A phenylalanine beside an arginine, on a helix near the C terminus, marks this site on the multimeric flavodoxin WrbA from Synergistales. The starting minibinder has 66 residues and meets the target with two helices. None of these designs has been made or assayed, so structures and outcomes alike are computed.

Target sequence: MKILCISGSPRGKQSNTFKLTEEALIEIKSQYAGAAIECVHLSDKDVKYCIGCGLCHKDLLKCPLRDDVRDILQKMLEADVIMFASPVYINHISAQLKALLDRSSPFIHCQMLLGKYGAAFATSGGGPHVMVLDYLEDYMISCGIQYVGGVSGPMSEFDVLKERARSLGTQIVEAVREGKKFPDQLAIMKVRRRFFKDAISSRKEQWAGEYKYWKDKGWL

Starting binder: MSPEEEKLVAIEEALELARQMFRILLAMLRAGSGGVSQEELEQQARRYKRLSRFFTGLVEKYVLGQ

Modelled complex:
């Protein structure tokens, strides 16, 4: 089992959200000793803003920007479990995490992460936090990832959040071992493909790489 | 695939979304009697809303012709 944790905190390893995520990772490792865990801290990476050129749709996942994003996206393709950690900044995910996600639109267009599981973690100083989990859940389902769950809350409740993170770690191990299906999410993924089919079909040349991906999957 | 066949497949997908929405409603009703936290209830309500959005989209496109 390969686990990729992506932390969007500018604070790196000092991030409280990452410390919360580590509780889940520790629990996973205790129940599945063969788990290979890799943590990516975006604060240590060169992640440029998307320039809107569209080349990644035409030549699948190819981007002219020379930075760390291509390697990170490749790690996402190779992982069995993807975990996102973000502090709540201005009622949303961090700008650092959003910059990476903006560079991943082929994952959404082509549901390239089908068969994987995901989880999300967020901490706030005291304001609302649930919208961050909702956003990350929607992003993951859009990519074909089955969302196992998330943990979010204010730092004043950190001990309770740690217990919930450990429980989520158990749920992740169970989901992977059992090949768990989440029928509501799978139904949404089918409907998303139905709605997006016209967009892909009408852009054979502009999105040639994605069109070929859909054709190879038998979705056209 | 004929337009009629595409519509039938879309209706089958809408029925599956409705089935999942029903399962969530039953879970929320049972949880109200069984001590499930308000946070868990609100989480299920958000999942219901997500399914409902896609259900409505299918009806608008394939039943109403929008």
């Amino acid at each position: 089992m390969k686990i990729l944790c992506i932390s969007g905190s500018p604070r790196g390893k000092q991030s409280n959200t990452f410390k919360l995520t580590e509780e889940a990772l520790i629990e996973i490792k205790s129940q599945y000793a063969g788990a290979a865990i890799e943590c990516v801290h975006l604060s240590d990476k060169d992640v440029k803003y998307c320039i809107g050129c569209g080349l990644c749709h035409k030549d699948l996942l190819k981007c002219p920007l020379r930075d760390d994003v291509r390697d990170i996206l490749q790690k996402m393709l190779e992982a069995d479990v993807i975990m996102f950690a973000s502090p709540v900044y201005i009622n949303h995910i961090s700008a650092q995490l959003k910059a990476l996600l903006d560079r991943s639109s082929p994952f959404i267009h082509c549901q390239m992460l089908l068969g994987k599981y995901g989880a999300a973690f967020a901490t706030s100083g005291g304001g609302p936090h649930v919208m961050v989990l909702d956003y990350l859940e929607d992003y993951m389902i859009s990519c074909g990832i089955q969302y196992v769950g998330g943990v979010s809350g204010p730092m004043s409740e950190f001990d309770v959040l740690k217990e919930r993170a450990r429980s989520l770690g158990t749920q992740i191990v169970e989901a992977v071992r059992e090949g768990k299906k989440f029928p509501d999410q799978l139904a949404i993924m089918k409907v998303r493909r139905r709605f997006f089919k016209d967009a892909i079909s009408s852009r054979k040349e502009q999105w040639a790489g994605e069109y070929k991906y859909w054709k190879d999957k038998g979705w056209l | 695939m004929s337009p009629e066949e595409e519509k039938l497949v879309a209706i089958e997908e809408a029925l599956e979304l409705a089935r999942q929405m029903f399962r969530i409603l039953l879970a929320m009703l049972r949880a109200g009697s069984g001590g499930v936290s308000q946070e868990e209830l609100e989480q299920q309500a958000r999942r219901y809303k997500r399914l409902s959005r896609f259900f409505t989209g299918l009806v608008e496109k394939y039943v109403l012709g929008q």

All edits are to the binder, and residues numbered above 100 belong to the target. Each trial starts from the incumbent, the best design so far.

## Trial 1: Position 13

Binder Glu13, on helix 1, lies against target Arg194 and forms a salt bridge with it. If Glu13 were changed to Gln, binding would probably be compromised. The variant has no reliable pose. Gln keeps the size but drops the charge, which suggests that the salt bridge helps hold this arrangement.

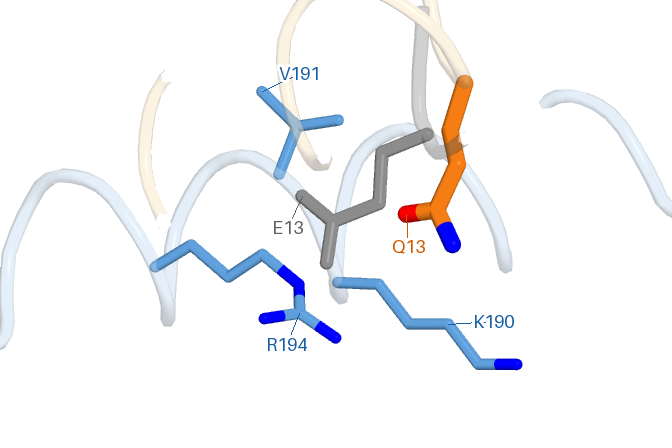
Glu13 to Gln near target Lys190, Val191 and Arg194, with the old side chain gray, the new one orange and target residues blue. Dashes in these pictures mark polar contacts in a single prediction; the description keeps to bonds found in a majority of the models.

## Trial 2: Positions 13 and 62

Glu13 to Gln comes with Tyr62 to Phe on helix 2; both old residues touch target Arg194. Swapping in the pair is expected to leave a weaker binder. Its placement is uncertain, and removing the tyrosine hydroxyl apparently cannot offset the lost charge.

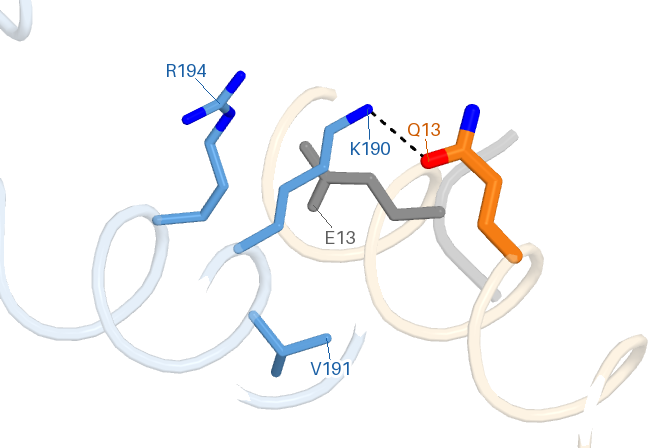
Glu13 to Gln beside target Lys190, Val191 and Arg194.

## Trial 3: Positions 10 and 50

The edits are Ala10 to Val and Arg50 to Leu. Ala10 touches target Arg194, while Arg50, on helix 2, pairs with Glu137 and Asp138 and rests on Ile188. Judged against the incumbent, the edits diminish predicted binding. Val10 still touches Arg194, but Leu50 keeps only Ile188. The lost salt bridges are the likelier cause, though neither edit is isolated.

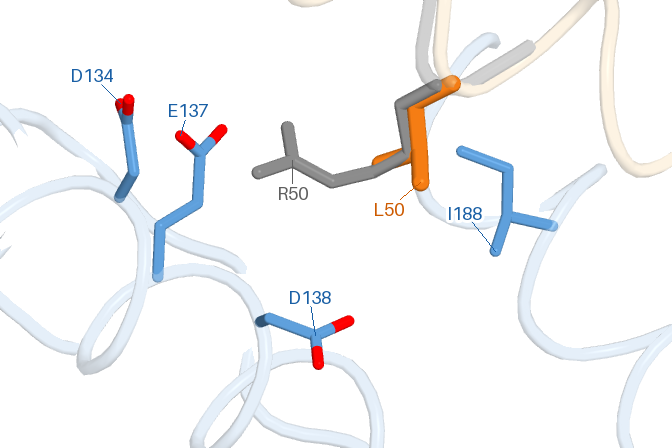
Arg50 to Leu among target Asp134, Glu137, Asp138 and Ile188.

## Trial 4: Positions 6, 20, 46 and 51

Consider Glu6 to Tyr, Gln20 to His, Arg46 to Asn and Leu51 to Tyr. Glu6 grazes target Arg194, Gln20 meets Pro183 and Asp184, Arg46 touches Val130 and pairs with Asp134, and Leu51 lies on Asp184 and Ile188. The set badly hurts predicted binding. No dependable pose emerges; lost charge and added bulk could both contribute.

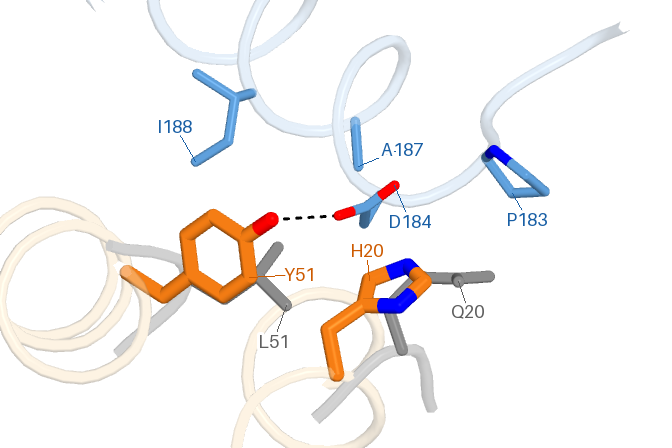
Leu51 to Tyr and Gln20 to His near target Pro183, Asp184, Ala187 and Ile188.

## Trial 5: Positions 62 and 65

Tyr62 to Phe and Gly65 to Ser alter the end of helix 2, where Tyr62 touches target Arg194 and Gly65 has no lasting contact. The predicted effect is favorable, and both edits carry forward. Phe62 keeps Arg194 and gains Phe195, Ser65 stays free, and Ala10 loses Arg194. Aromatic packing may help, as may replacing a flexible glycine in a helix, but the two cannot be separated.

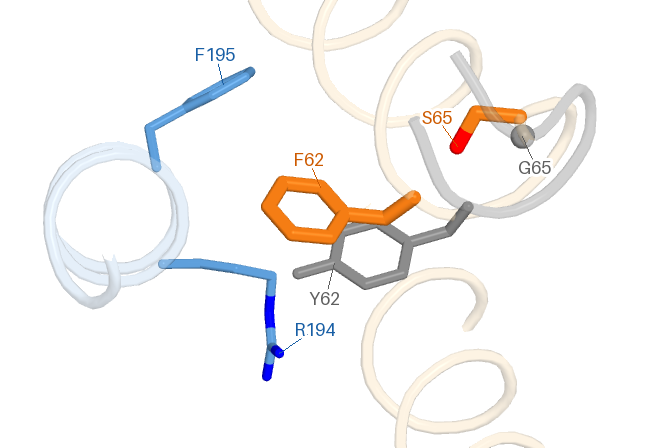
Tyr62 to Phe and Gly65 to Ser with target Arg194 and Phe195.

## Trial 6: Positions 13, 39, 47 and 51

This trial combines Glu13 to Asp, Glu39 to Arg, Arg47 to Pro and Leu51 to Glu. The first three old residues form salt bridges with target Arg194, Arg164 and Asp184 respectively, and Leu51 touches Asp184 and Ile188. If these edits were made, binding would probably be severely compromised. The pose is unresolved. Plausible causes include proline disrupting helix 2 and the new charges at 39 and 51 facing like charges.

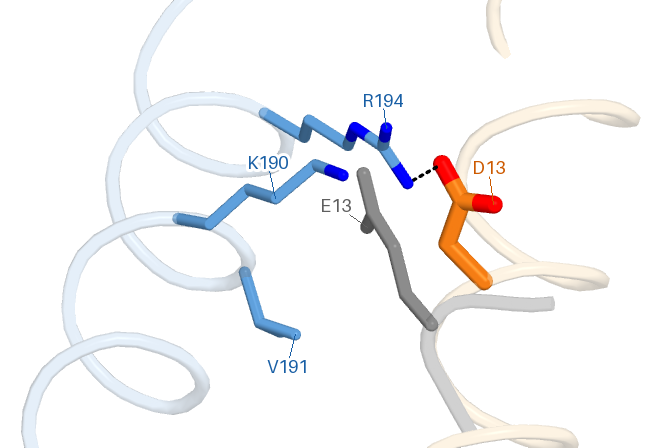
Glu13 to Asp near target Lys190, Val191 and Arg194.

## Trial 7: Position 13

Glu13 to Gln is tried on the current incumbent, where Glu13 touches target Lys190 as well as pairing with Arg194. Swapping it in is predicted to leave a much weaker binder. No trustworthy pose results, again suggesting that this arrangement relies on the acid.

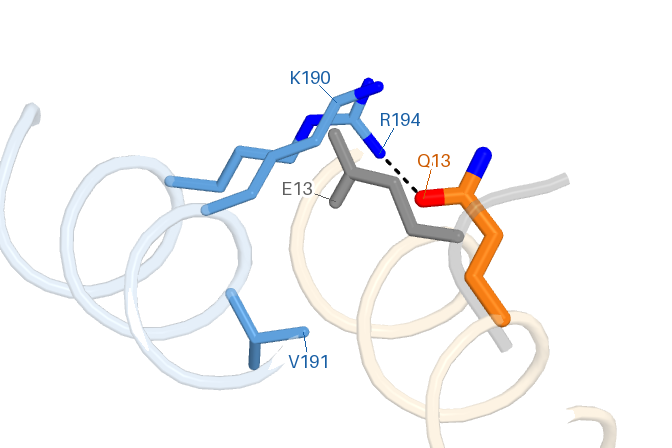
Glu13 to Gln with target Lys190, Val191 and Arg194.

## Trial 8: Positions 13 and 20

Glu13 to Gln removes the acid facing target Arg194, while Gln20 to Glu adds one where Gln20 touches Pro183 and Asp184. Against the incumbent, the pair greatly diminishes modelled binding. The variant cannot be placed reliably. An acid two turns along the helix seems no substitute, and Asp184 may repel it.

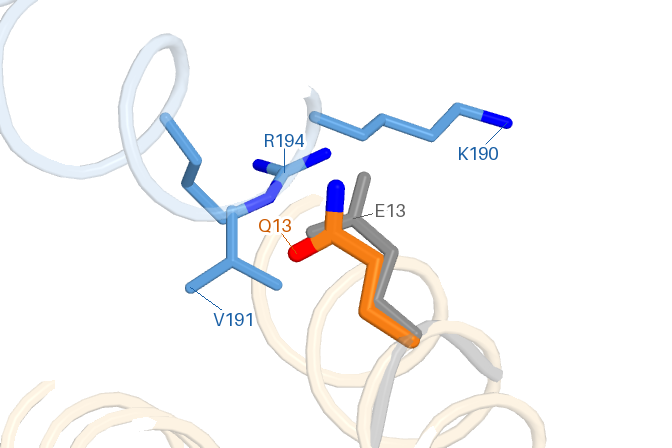
Glu13 to Gln, laid onto the earlier design's pose, near target Lys190, Val191 and Arg194.

## Trial 9: Position 51

Take Leu51 to Arg, where the leucine rests on target Asp184 and Ile188. It sharply hurts predicted binding. Although Arg could in principle pair with Asp184, no convincing pose appears. A long, charged side chain probably fits poorly against Ile188.

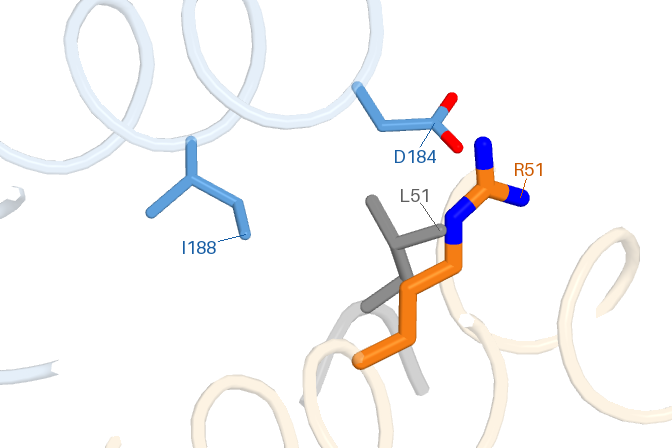
Leu51 to Arg beside target Asp184 and Ile188.

## Trial 10: Position 50

Arg50 to Ala trims the side chain that bridges target Glu137 and Asp138 and touches Ile188. The prediction is strongly unfavorable. The variant lacks a settled pose, and this lone edit implicates Arg50 directly, probably through both its charge and its reach.

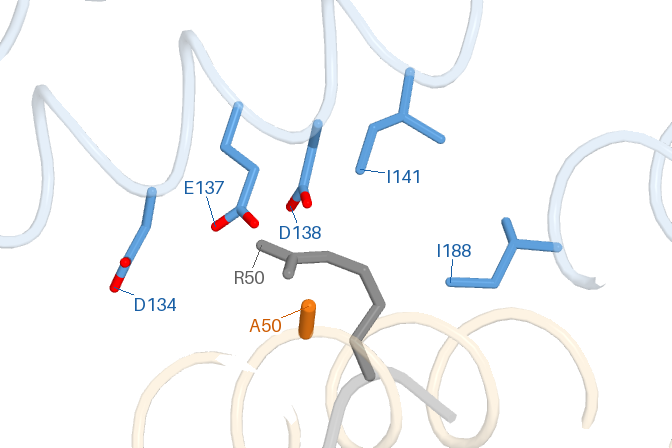
Arg50 to Ala among target Asp134, Glu137, Asp138, Ile141 and Ile188.

## Trial 11: Positions 13, 17, 20 and 35

Glu13 to Gln and Gln20 to Glu are joined by Leu17 to Ile and Gly35 to Lys. Glu13 meets target Lys190 and Arg194, Gln20 meets Pro183 and Asp184, and Leu17 covers Ala187, Ile188 and Val191. Gly35, in the loop, has no regular partner. With these edits, binding would probably be far poorer. The pose is undetermined, and the added edits do not rescue the pair from trial 8.

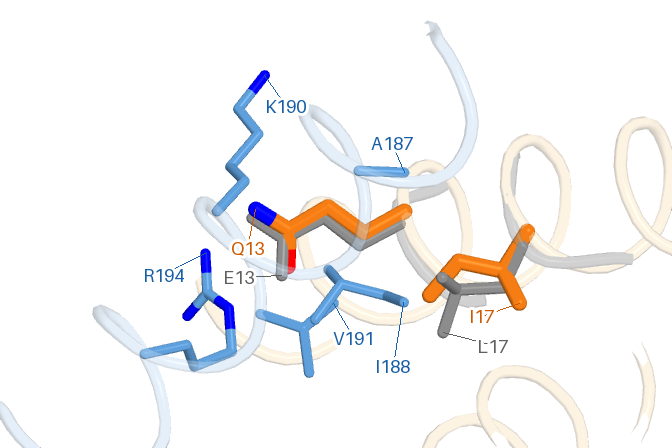
Glu13 to Gln and Leu17 to Ile, laid onto the earlier design's pose, near target Ala187, Ile188, Val191 and Arg194.

## Trial 12: Position 21

Met21 to Gln changes a helix 1 residue with no persistent target contact. Swapping it in is expected to give a stronger binder, which becomes the incumbent. Gln21 has no lasting contact either, but the pose shifts. Pro3 reaches target Asp198, and Lys7 touches Phe195 and pairs with Asp198. Meanwhile Glu13 leaves Lys190, Leu17 leaves Val191 and Gln20 leaves Pro183. The benefit appears indirect, and the contacts do not explain why the binder moves.

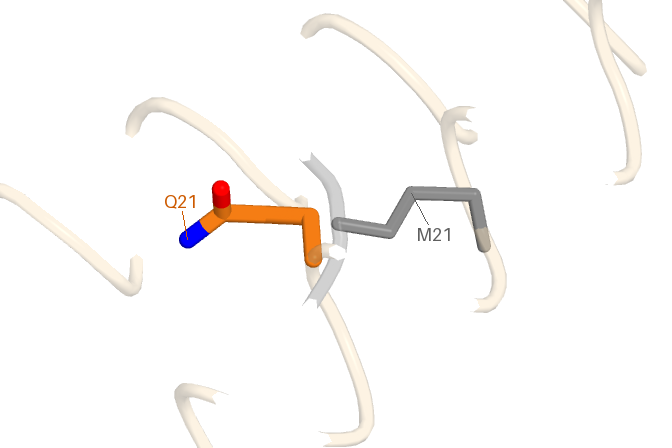
Met21 to Gln, with no target residue close enough to be drawn.

## Trial 13: Positions 13, 20, 51 and 61

The edits are Glu13 to Gln, Gln20 to Glu, Leu51 to Ala and Lys61 to Gln. Glu13 now touches target Val191 and pairs with Arg194, Gln20 is free, and Leu51 meets Asp184 and Ile188. Lys61 lies on Phe195, near the like charge of Arg192. Judged against the incumbent, the set improves predicted binding, and all four edits carry forward.

Gln13 keeps Val191, Glu20 stays free, Ala51 only brushes Ile188, and Gln61 keeps Phe195. Lys7 gains packing against Asp198, Leu17 against Ile188 and Arg50 against Glu137. Relief of repulsion at 61 or a closer fit at 51 may contribute. The earlier shift may also explain why the edits at 13 and 20 are now tolerated, but no edit is isolated.

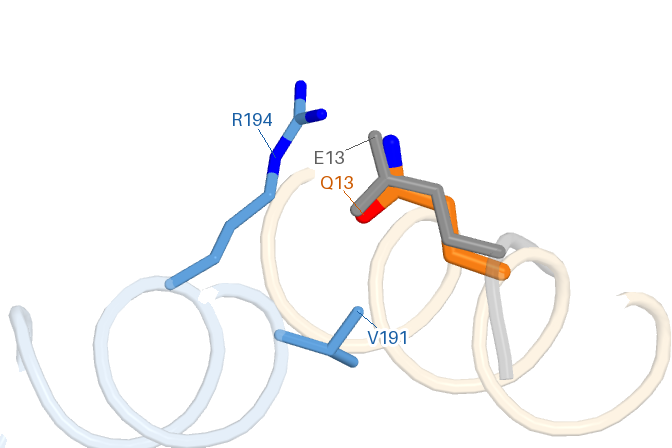
Glu13 to Gln beside target Val191 and Arg194.

## Trial 14: Positions 1, 3, 54 and 58

Consider Met1 to Gln, Pro3 to His, Phe54 to Tyr and Leu58 to Met. Met1 grazes target Arg194, Pro3 touches Asp198, Phe54 sits against Ile188, Val191 and Arg192, and Leu58 meets Phe195. The set greatly hurts computed binding.

Gln1 is free, His3 keeps Asp198, and Met58 adds Val191 and Arg192. Tyr54 hydrogen-bonds to Asp138 but loses Val191, while Arg50 loses packing against Glu137 and Arg53 its salt bridge to Asp134. Accommodating the hydroxyl may disturb these neighbors, though the other edits could share the blame.

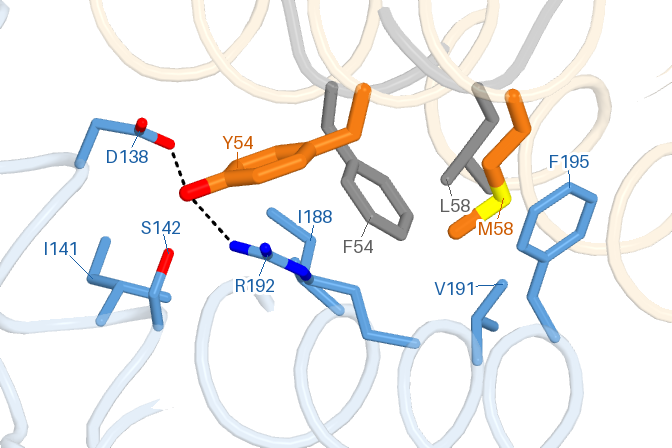
Phe54 to Tyr and Leu58 to Met near target Asp138, Ile188, Val191, Arg192 and Phe195.

## Trial 15: Positions 54 and 58

Phe54 to Val and Leu58 to Phe move the aromatic ring one turn along helix 2. Phe54 touches target Ile188, Val191 and Arg192, and Leu58 touches Phe195. The predicted effect is unfavorable. Val54 retains only Ile188, while Phe58 covers Val191, Arg192 and Phe195. Reaching the same residues from 58 apparently does not replace the fit of Phe54.

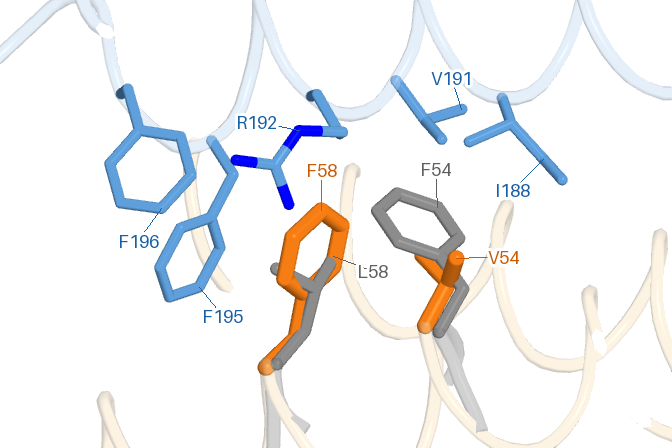
Leu58 to Phe and Phe54 to Val near target Ile188, Val191, Arg192 and Phe195.

## Trial 16: Positions 13, 49, 54 and 58

This trial combines Gln13 to Glu, Lys49 to Ala, Phe54 to Val and Leu58 to Val. Gln13 touches target Val191, Lys49 pairs with Asp134, Phe54 covers Ile188, Val191 and Arg192, and Leu58 meets Phe195. If these edits were made, binding would probably suffer.

Glu13 regains its Arg194 salt bridge, Glu6 gains one with Lys197, and Val58 keeps Phe195. However, Val54 holds only Ile188, and both Ala49 and Arg53 lose Asp134. Those losses seem to outweigh the gains.

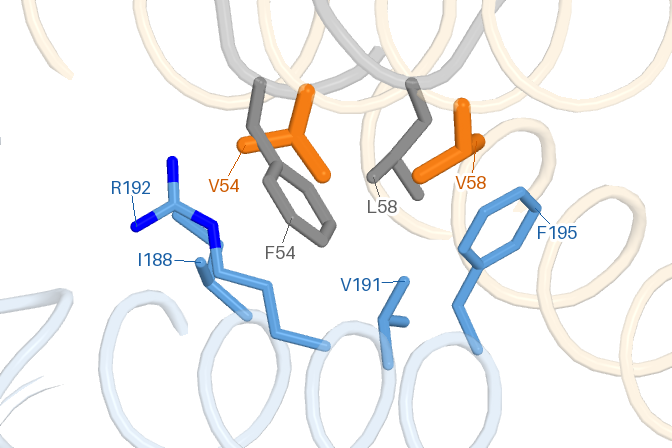
Phe54 to Val and Leu58 to Val near target Ile188, Val191, Arg192 and Phe195.

## What the target wants

The best design comes from trial 13, with a confidently modelled interface and predicted binding far better than at the start. It carries Gln13, Glu20, Gln21, Ala51, Gln61, Phe62 and Ser65.

Final binder: MSPEEEKLVAIEQALELAREQFRILLAMLRAGSGGVSQEELEQQARRYKRASRFFTGLVEQFVLSQ

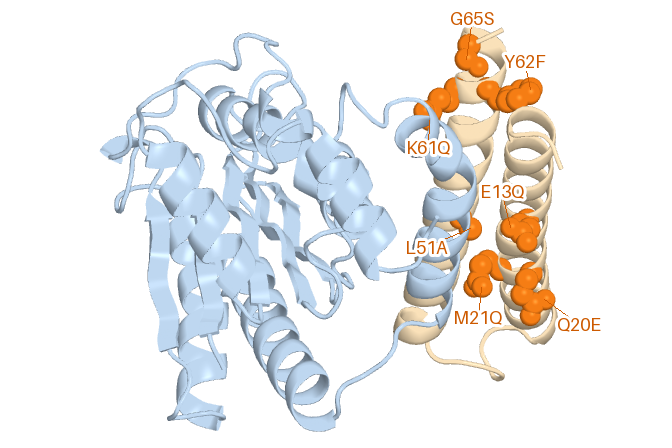
The final complex, with the target pale blue, the binder pale orange and side chains that differ from the start as orange spheres.

The predictions favor a nonpolar center: binder Phe54 against target Ile188, Val191 and Arg192, Leu17 on Ala187 and Ile188, and Ala10, Ile11, Leu58 and Phe62 around Phe195. Beside it they favor long, positive side chains, above all Arg50, which joins Lys49 and Arg53 in facing the acidic patch of Asp134, Glu137 and Asp138. On helix 1, Lys7 pairs with target Asp198. Target Arg194 has an acidic partner, Glu13 in the starting pose and Glu6 in the final one, so the need for charge at 13 seems to depend on context.

The predictions disfavor removing Arg50 or placing Arg at 51. Combined edits also argue, less directly, against Tyr or Glu at 51 and Tyr or Val at 54, and for a neutral side chain at 61 near target Arg192.